The target was a bacterial glutaredoxin: MTDDSQARIAQLVKENEVLLFMKGTPLFPQCGFSSKAISILDHLGVDYGTVDVLQDQGIRQGIKQFSDWPTIPQLYVKGEFVGGSDIMMEMYEAGELHTLFAKGAAA

The starting binder was a nanobody (VHH): EVQLVESGGGLVQPGRSLTLSCAASGFTVMLWAMGWYRQAPGKQRELVAAIKGGWFWYADSVKGRFTISRDNAKNSIYLQMNSLRPEDTALYYCAAANSSTVTVIYWGQGTQVTVSS

Backbone model:
Amino acid sequence: MTDDSQARIAQLVKENEVLLFMKGTPLFPQCGFSSKAISILDHLGVDYGTVDVLQDQGIRQGIKQFSDWPTIPQLYVKGEFVGGSDIMMEMYEAGELHTLFAKGAAA
Amino acid sequence: EVQLVESGGGLVQPGRSLTLSCAASGFTVMLWAMGWYRQAPGKQRELVAAIKGGWFWYADSVKGRFTISRDNAKNSIYLQMNSLRPEDTALYYCAAANSSTVTVIYWGQGTQVTVSS
Repeated sequence: MTDDSQARIAQLVKENEVLLFMKGTPLFPQCGFSSKAISILDHLGVDYGTVDVLQDQGIRQGIKQFSDWPTIPQLYVKGEFVGGSDIMMEMYEAGELHTLFAKGAAA
Repeated sequence: EVQLVESGGGLVQPGRSLTLSCAASGFTVMLWAMGWYRQAPGKQRELVAAIKGGWFWYADSVKGRFTISRDNAKNSIYLQMNSLRPEDTALYYCAAANSSTVTVIYWGQGTQVTVSS
């Protein structure tokens, strides 16, 4: 039970078809990278959930281990790690992010 | 269940004013972050104004012209839009978010605001 963050993160990404781990919330993002990620998702019009890692230090540290990715934000689609804000922008500009959501996001 | 119902949109001339309303059910507006987004055809959806507790936020494009407010007795938020411009033309959405383990934005159906001569 001493490191249940991995199990908890696995459940969160399983239960939410599109999930963004971010600093802050969509209505009050706390950093520019998180704000950029939100802008991309909002433009695409997909339904998504967010986890504010500033409210849960176990999740904040655990998500970096879970993905082997050192930074926030982190986007998950159907339980698969997609990337952070830079990768999201690159995929968005290439049309790849739209395609990913069309396959995975029924809602 | 959470529901958000926007009203007050319409066609107005430039320079005029319009007030949007968003009635909420399934939660208490005072306890949640609430905001207004807008989206013009072919444009990015953008956050226009937000309110949480005693804090307010406005996009630079609307500062000084738009005012968000909350009426806890009616469980509603409002957007007062003054000095309207054609570029304010958009579908306006009420949005709500609760700080839980997973924060989800709940959306209204939108109310159209058209600013045209």

Residues are numbered sequentially along each chain, not by an antibody scheme. At the site, a target loop presented Pro26, Leu27 and Phe28 to the nanobody's framework and its binding loops, CDR1 to CDR3. CDR3 also ran along the target strand bearing Gly49 and Thr50, while the framework reached the target's helical Asp42 and His43. All structures and outcomes were computed, and none was checked by experiment.

## Mutant 1

With methionine in place of Lys52 and leucine in place of Ile105, the nanobody's predicted affinity fell. The original residues had rested on target Phe28 and Pro26, respectively. The mutant could not be placed reliably, and neither substitution could be blamed alone.

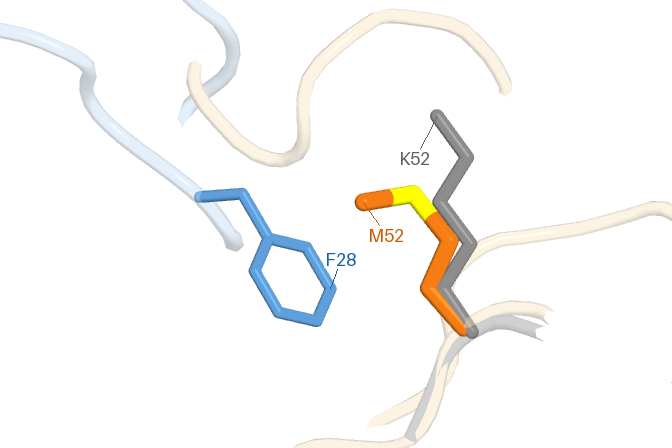
Methionine in place of Lys52 near target Phe28, overlaid on the earlier pose, with the old side chain gray, the new orange and the target blue. These views use one predicted model apiece and draw its polar contacts as dashes; only those that persist from model to model count as bonds in the text.

## Mutant 2

Histidine in place of Gly35 was computed to be unfavorable. This CDR1 glycine had grazed target Leu27. No dependable complex emerged, possibly because a ring did not fit there.

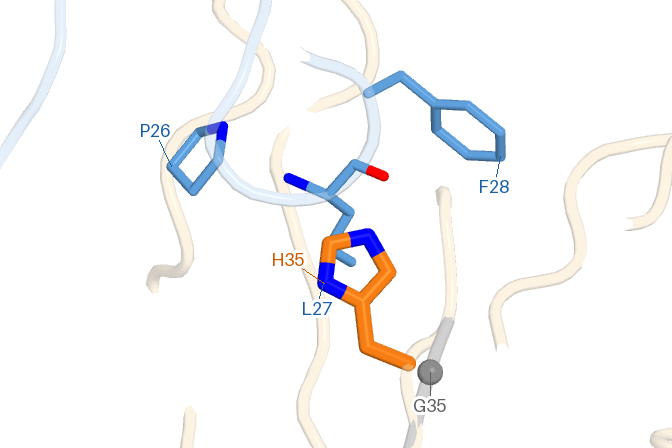
Histidine in place of Gly35, overlaid on the earlier pose beside target Pro26, Leu27 and Phe28.

## Mutant 3

Leucine in place of Ala96, with tryptophan in place of Ile105, was expected to reduce affinity. In CDR3, Ala96 had brushed target Leu27 and Ile105 had lain against target Pro26. The added bulk may have crowded that loop, but the new arrangement was uncertain.

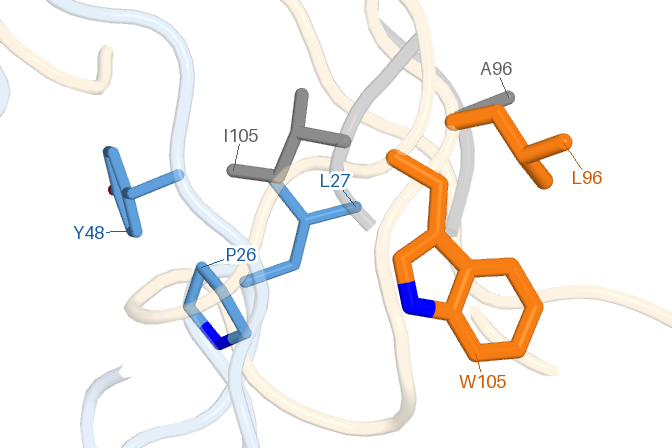
Leucine in place of Ala96 and tryptophan in place of Ile105, overlaid near target Pro26, Leu27 and Tyr48.

## Mutant 4

Leucine in place of Ser99 was disfavored by the calculation. This CDR3 serine had no lasting target contact and the mutant had no reliable pose, so the contacts offered no explanation.

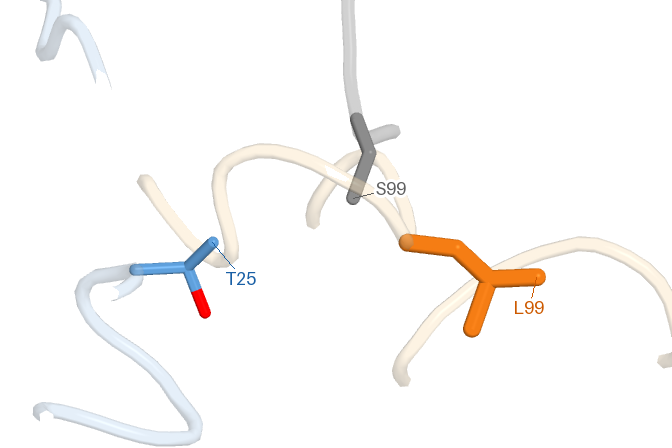
Leucine in place of Ser99, overlaid near target Thr25.

## Mutant 5

Glutamate in place of Ile105 was predicted to diminish binding. The geometry was unresolved, but a carboxylate, costly to strip of water, probably suited the nonpolar ring of target Pro26 less than isoleucine had.

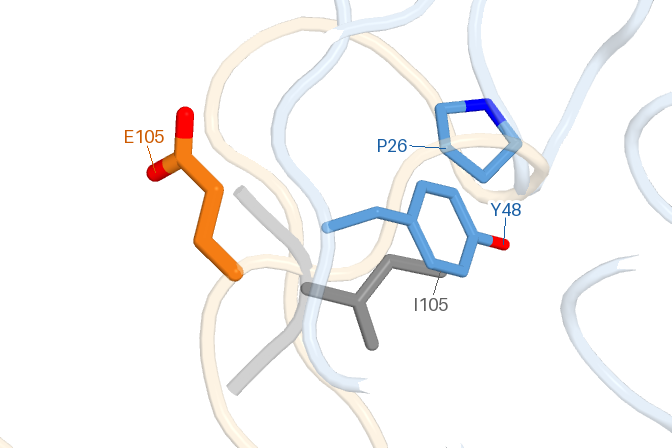
Glutamate in place of Ile105, overlaid near target Pro26 and Tyr48.

## Mutant 6

With glycine in place of Val102 and phenylalanine in place of Thr103, predicted affinity fell, and the start remained the running best. Val102 had covered target Leu19 and Gly49, while Thr103 had met target Pro26 and paired backbone to backbone with target Thr50. No convincing pose formed; flexibility or bulk may have disturbed this pairing.

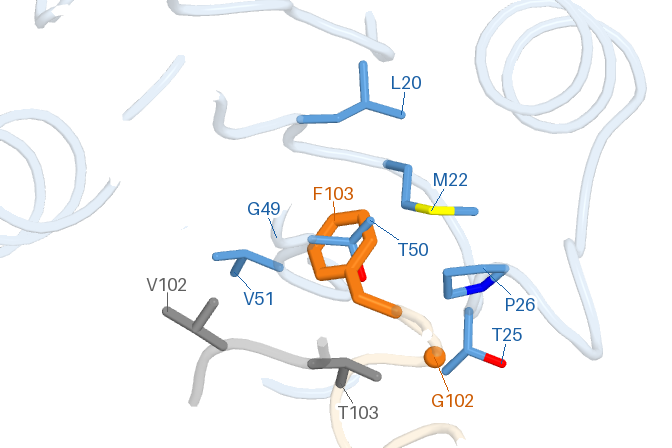
Glycine in place of Val102 and phenylalanine in place of Thr103, overlaid near target Pro26, Gly49 and Thr50.

## Mutant 7

With arginine in place of Val104, predicted affinity rose sharply, and this mutant became the running best. The CDR3 valine had only skimmed target Tyr48 and Gly49. The long, cationic arginine formed a salt bridge with target Asp47 and a hydrogen bond to target Asn16. These apparently outweighed losses elsewhere, including the hydrogen bond from binder Tyr37 to target Asp42.

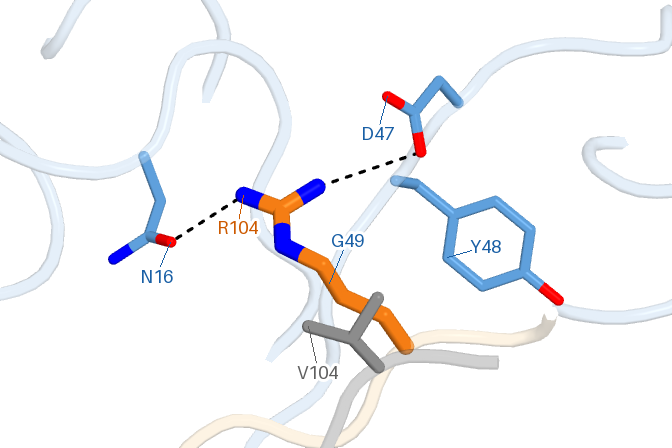
Arginine in place of Val104, with target Asn16, Asp47, Tyr48 and Gly49.

## Mutant 8

Arginine in place of Trp55 left predicted affinity about level and was not kept. This CDR2 position, previously without steady contact, now leaned on target Phe28, to no evident advantage.

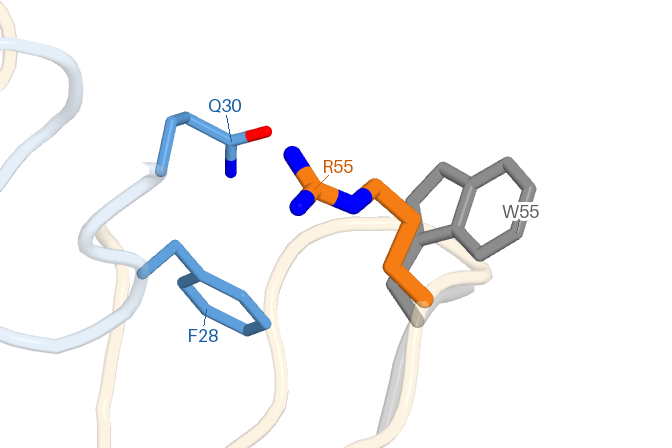
Arginine in place of Trp55, with target Phe28 and Gln30.

## Mutant 9

Valine in place of Ala33, with tyrosine in place of Gly35, was computed to be strongly unfavorable. Ala33 had sat against target Phe28, and Gly35 just within reach of target Leu27. No trustworthy complex resulted, suggesting that a bulkier CDR1 took up space the target loop needed.

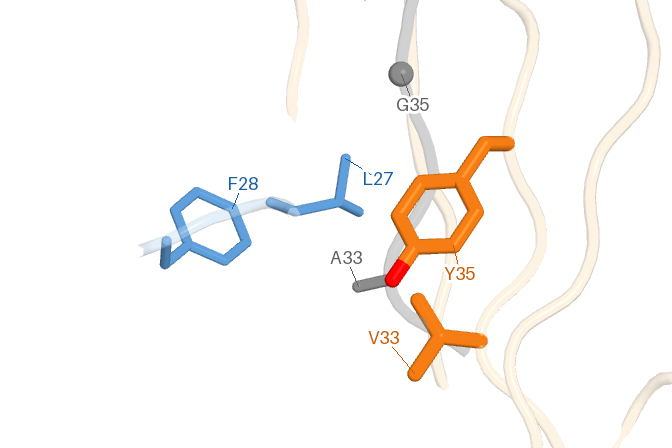
Valine in place of Ala33 and tyrosine in place of Gly35, with target Leu27 and Phe28.

## Mutant 10

Glutamine in place of Arg104 was expected to reduce affinity. The salt bridge to target Asp47 and hydrogen bond to target Asn16 gave way to glancing contacts. Glutamine is polar but shorter and neutral, so charge, reach or both appeared to matter.

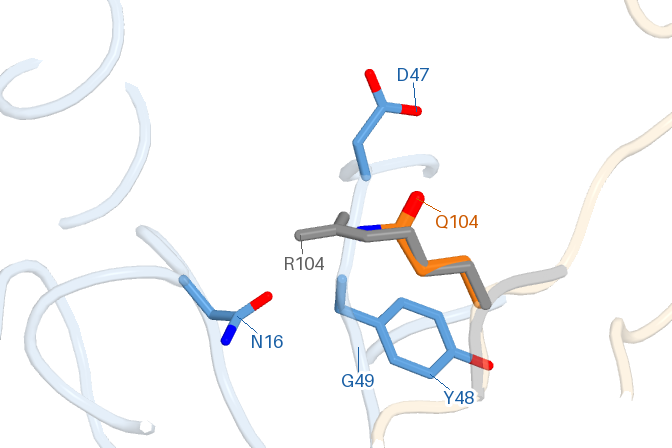
Glutamine in place of Arg104, with target Asn16 and Asp47.

## Mutant 11

Proline in place of Ala95, with alanine in place of Ile105, made little difference to predicted affinity and was not carried forward. Pro95 settled against target Leu27, which Ala95 had scarcely reached, while Ala105 kept target Pro26 but lost target Tyr48. These changes and shifts elsewhere may have cancelled out.

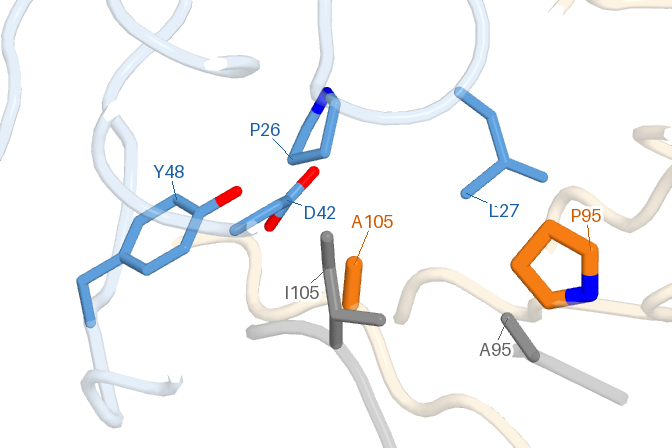
Proline in place of Ala95 and alanine in place of Ile105, with target Pro26, Leu27 and Tyr48.

## Mutant 12

Valine in place of Ile105 was predicted to diminish binding. One carbon smaller, it still met target Pro26 but no longer target Tyr48. Alanine had lost the same contact, perhaps with compensation from Pro95 that was missing here.

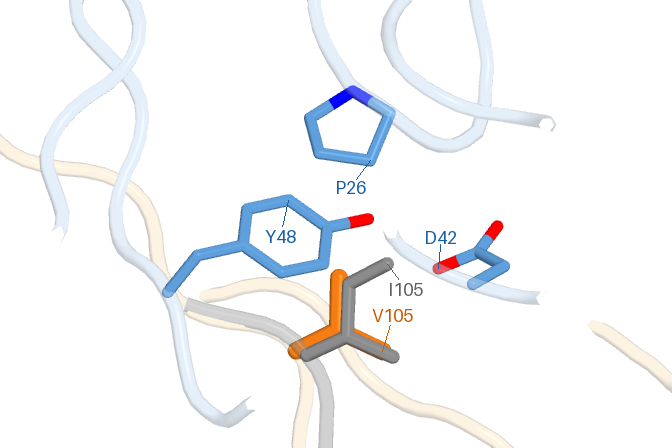
Valine in place of Ile105, with target Pro26, Asp42 and Tyr48.

## Mutant 13

Leucine in place of Gly35, with serine in place of Thr103, was heavily disfavored by the calculation. Gly35 had bordered target Leu27, and Thr103 had engaged target Pro26 and Thr50; the new contacts could not be established. Crowding at position 35 would fit earlier mutants, though losing threonine's methyl group could also have mattered.

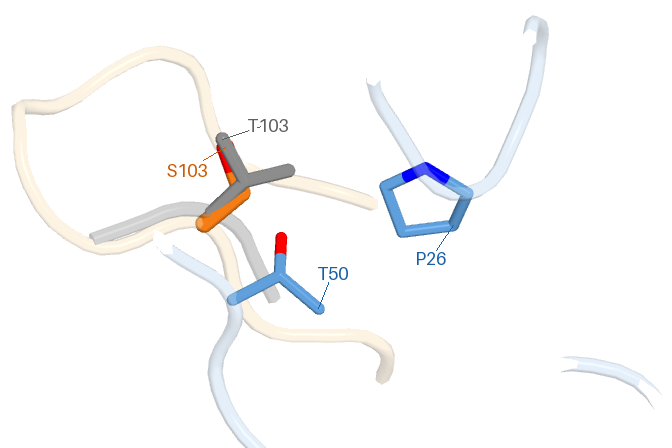
Serine in place of Thr103, with target Pro26 and Thr50.

## Mutant 14

With tryptophan in place of Ile51, predicted affinity fell. Both side chains made only marginal contact with target Phe28. However, binder Ala33 lost its packing with target Phe28, and binder Ala50 with target Leu27, suggesting an indirect effect of bulk in CDR2.

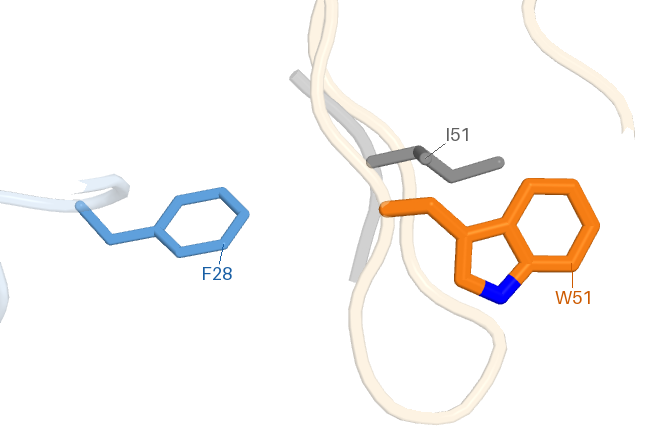
Tryptophan in place of Ile51, with target Phe28.

## Mutant 15

Serine in place of Met30, with arginine in place of Trp55, was predicted to boost binding, and both joined Arg104 in the running best. Arg55 again gained contact with target Phe28, while position 30 in CDR1 had no steady contact before or after. Because Arg55 alone had been neutral, Ser30 seemed to contribute, by itself or in combination, in a way the contacts did not explain.

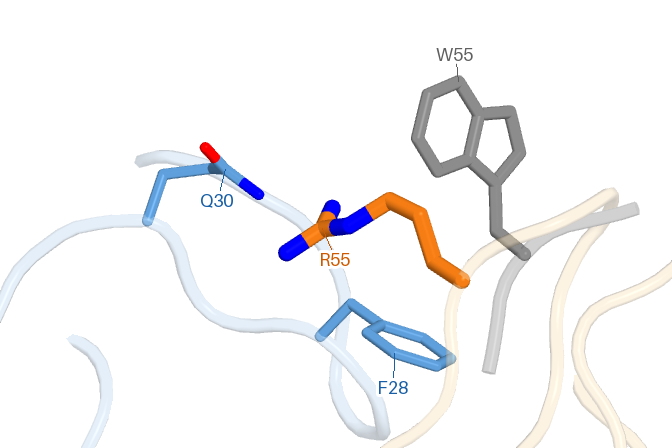
Arginine in place of Trp55, with target Phe28 and Gln30.

## Mutant 16

Leucine in place of Ala33, with lysine in place of Arg104, was expected to reduce affinity greatly. Ala33 had nestled against target Leu27 and Phe28, and Arg104 had bonded to target Asn16 and Asp47. No credible pose remained. Lysine preserved the charge, making crowding by leucine plausible, but the effects were not separated.

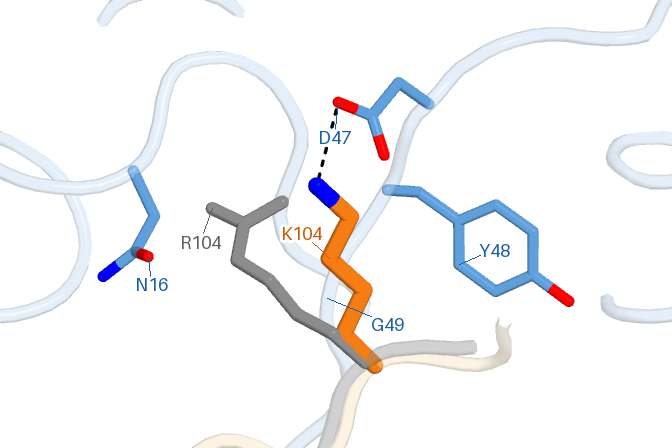
Lysine in place of Arg104, with target Asn16 and Asp47.

## Mutant 17

Arginine in place of Lys52, with tyrosine in place of Thr101, was computed to be favorable, and both were kept. Arg52 lay on target Phe28, as lysine had. Where Thr101 had made only faint contacts, Tyr101 packed against target Leu12, Val51 and Asp56 and hydrogen-bonded to target Arg8 and Asp56. A ring tipped with a hydroxyl plausibly suited this mixed nonpolar and charged patch, although neither substitution was tried alone.

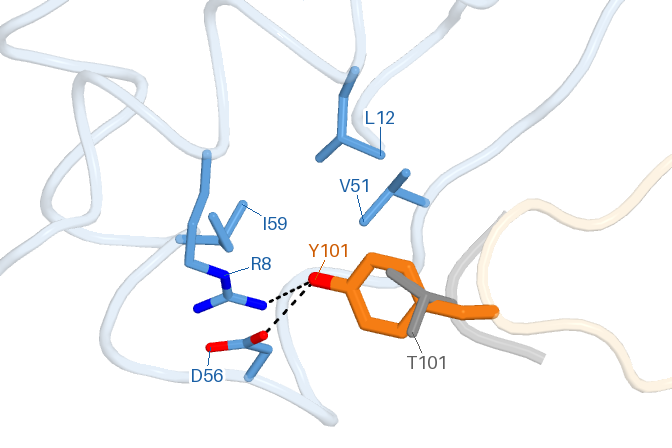
Tyrosine in place of Thr101, with target Arg8, Leu12, Val51 and Asp56.

## The resulting design

Mutant 17 was the best overall, carrying Ser30, Arg52, Arg55, Tyr101 and Arg104. Its predicted binding was far better than that of the start, and its interface was modelled with moderate confidence.

Its sequence was: EVQLVESGGGLVQPGRSLTLSCAASGFTVSLWAMGWYRQAPGKQRELVAAIRGGRFWYADSVKGRFTISRDNAKNSIYLQMNSLRPEDTALYYCAAANSSYVTRIYWGQGTQVTVSS

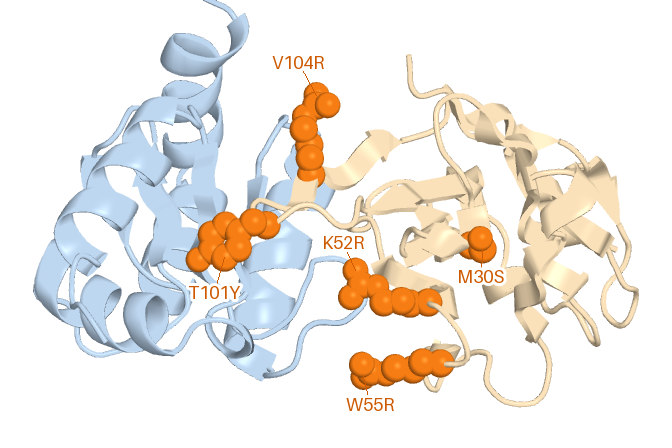
The final complex, with the target pale blue, the binder pale orange and side chains that differ from the start as orange spheres.

The predictions favored a binder that cradled target Leu27 and Phe28, with small residues at 33 and 35, nonpolar packing from Tyr37, Leu47, Ala50 and Ala97, and long cationic side chains at 52 and 55, the latter together with Ser30. Along CDR3 they favored tyrosine at 101, Val102 and Thr103 against the target strand, arginine at 104 opposite target Asp47, and isoleucine at 105.

They argued against neutral valine or glutamine at 104, glutamate or valine at 105, tryptophan at 51 and leucine at 99. They also disfavored every mutant that enlarged position 35 or 33, although 33 was changed only alongside other substitutions.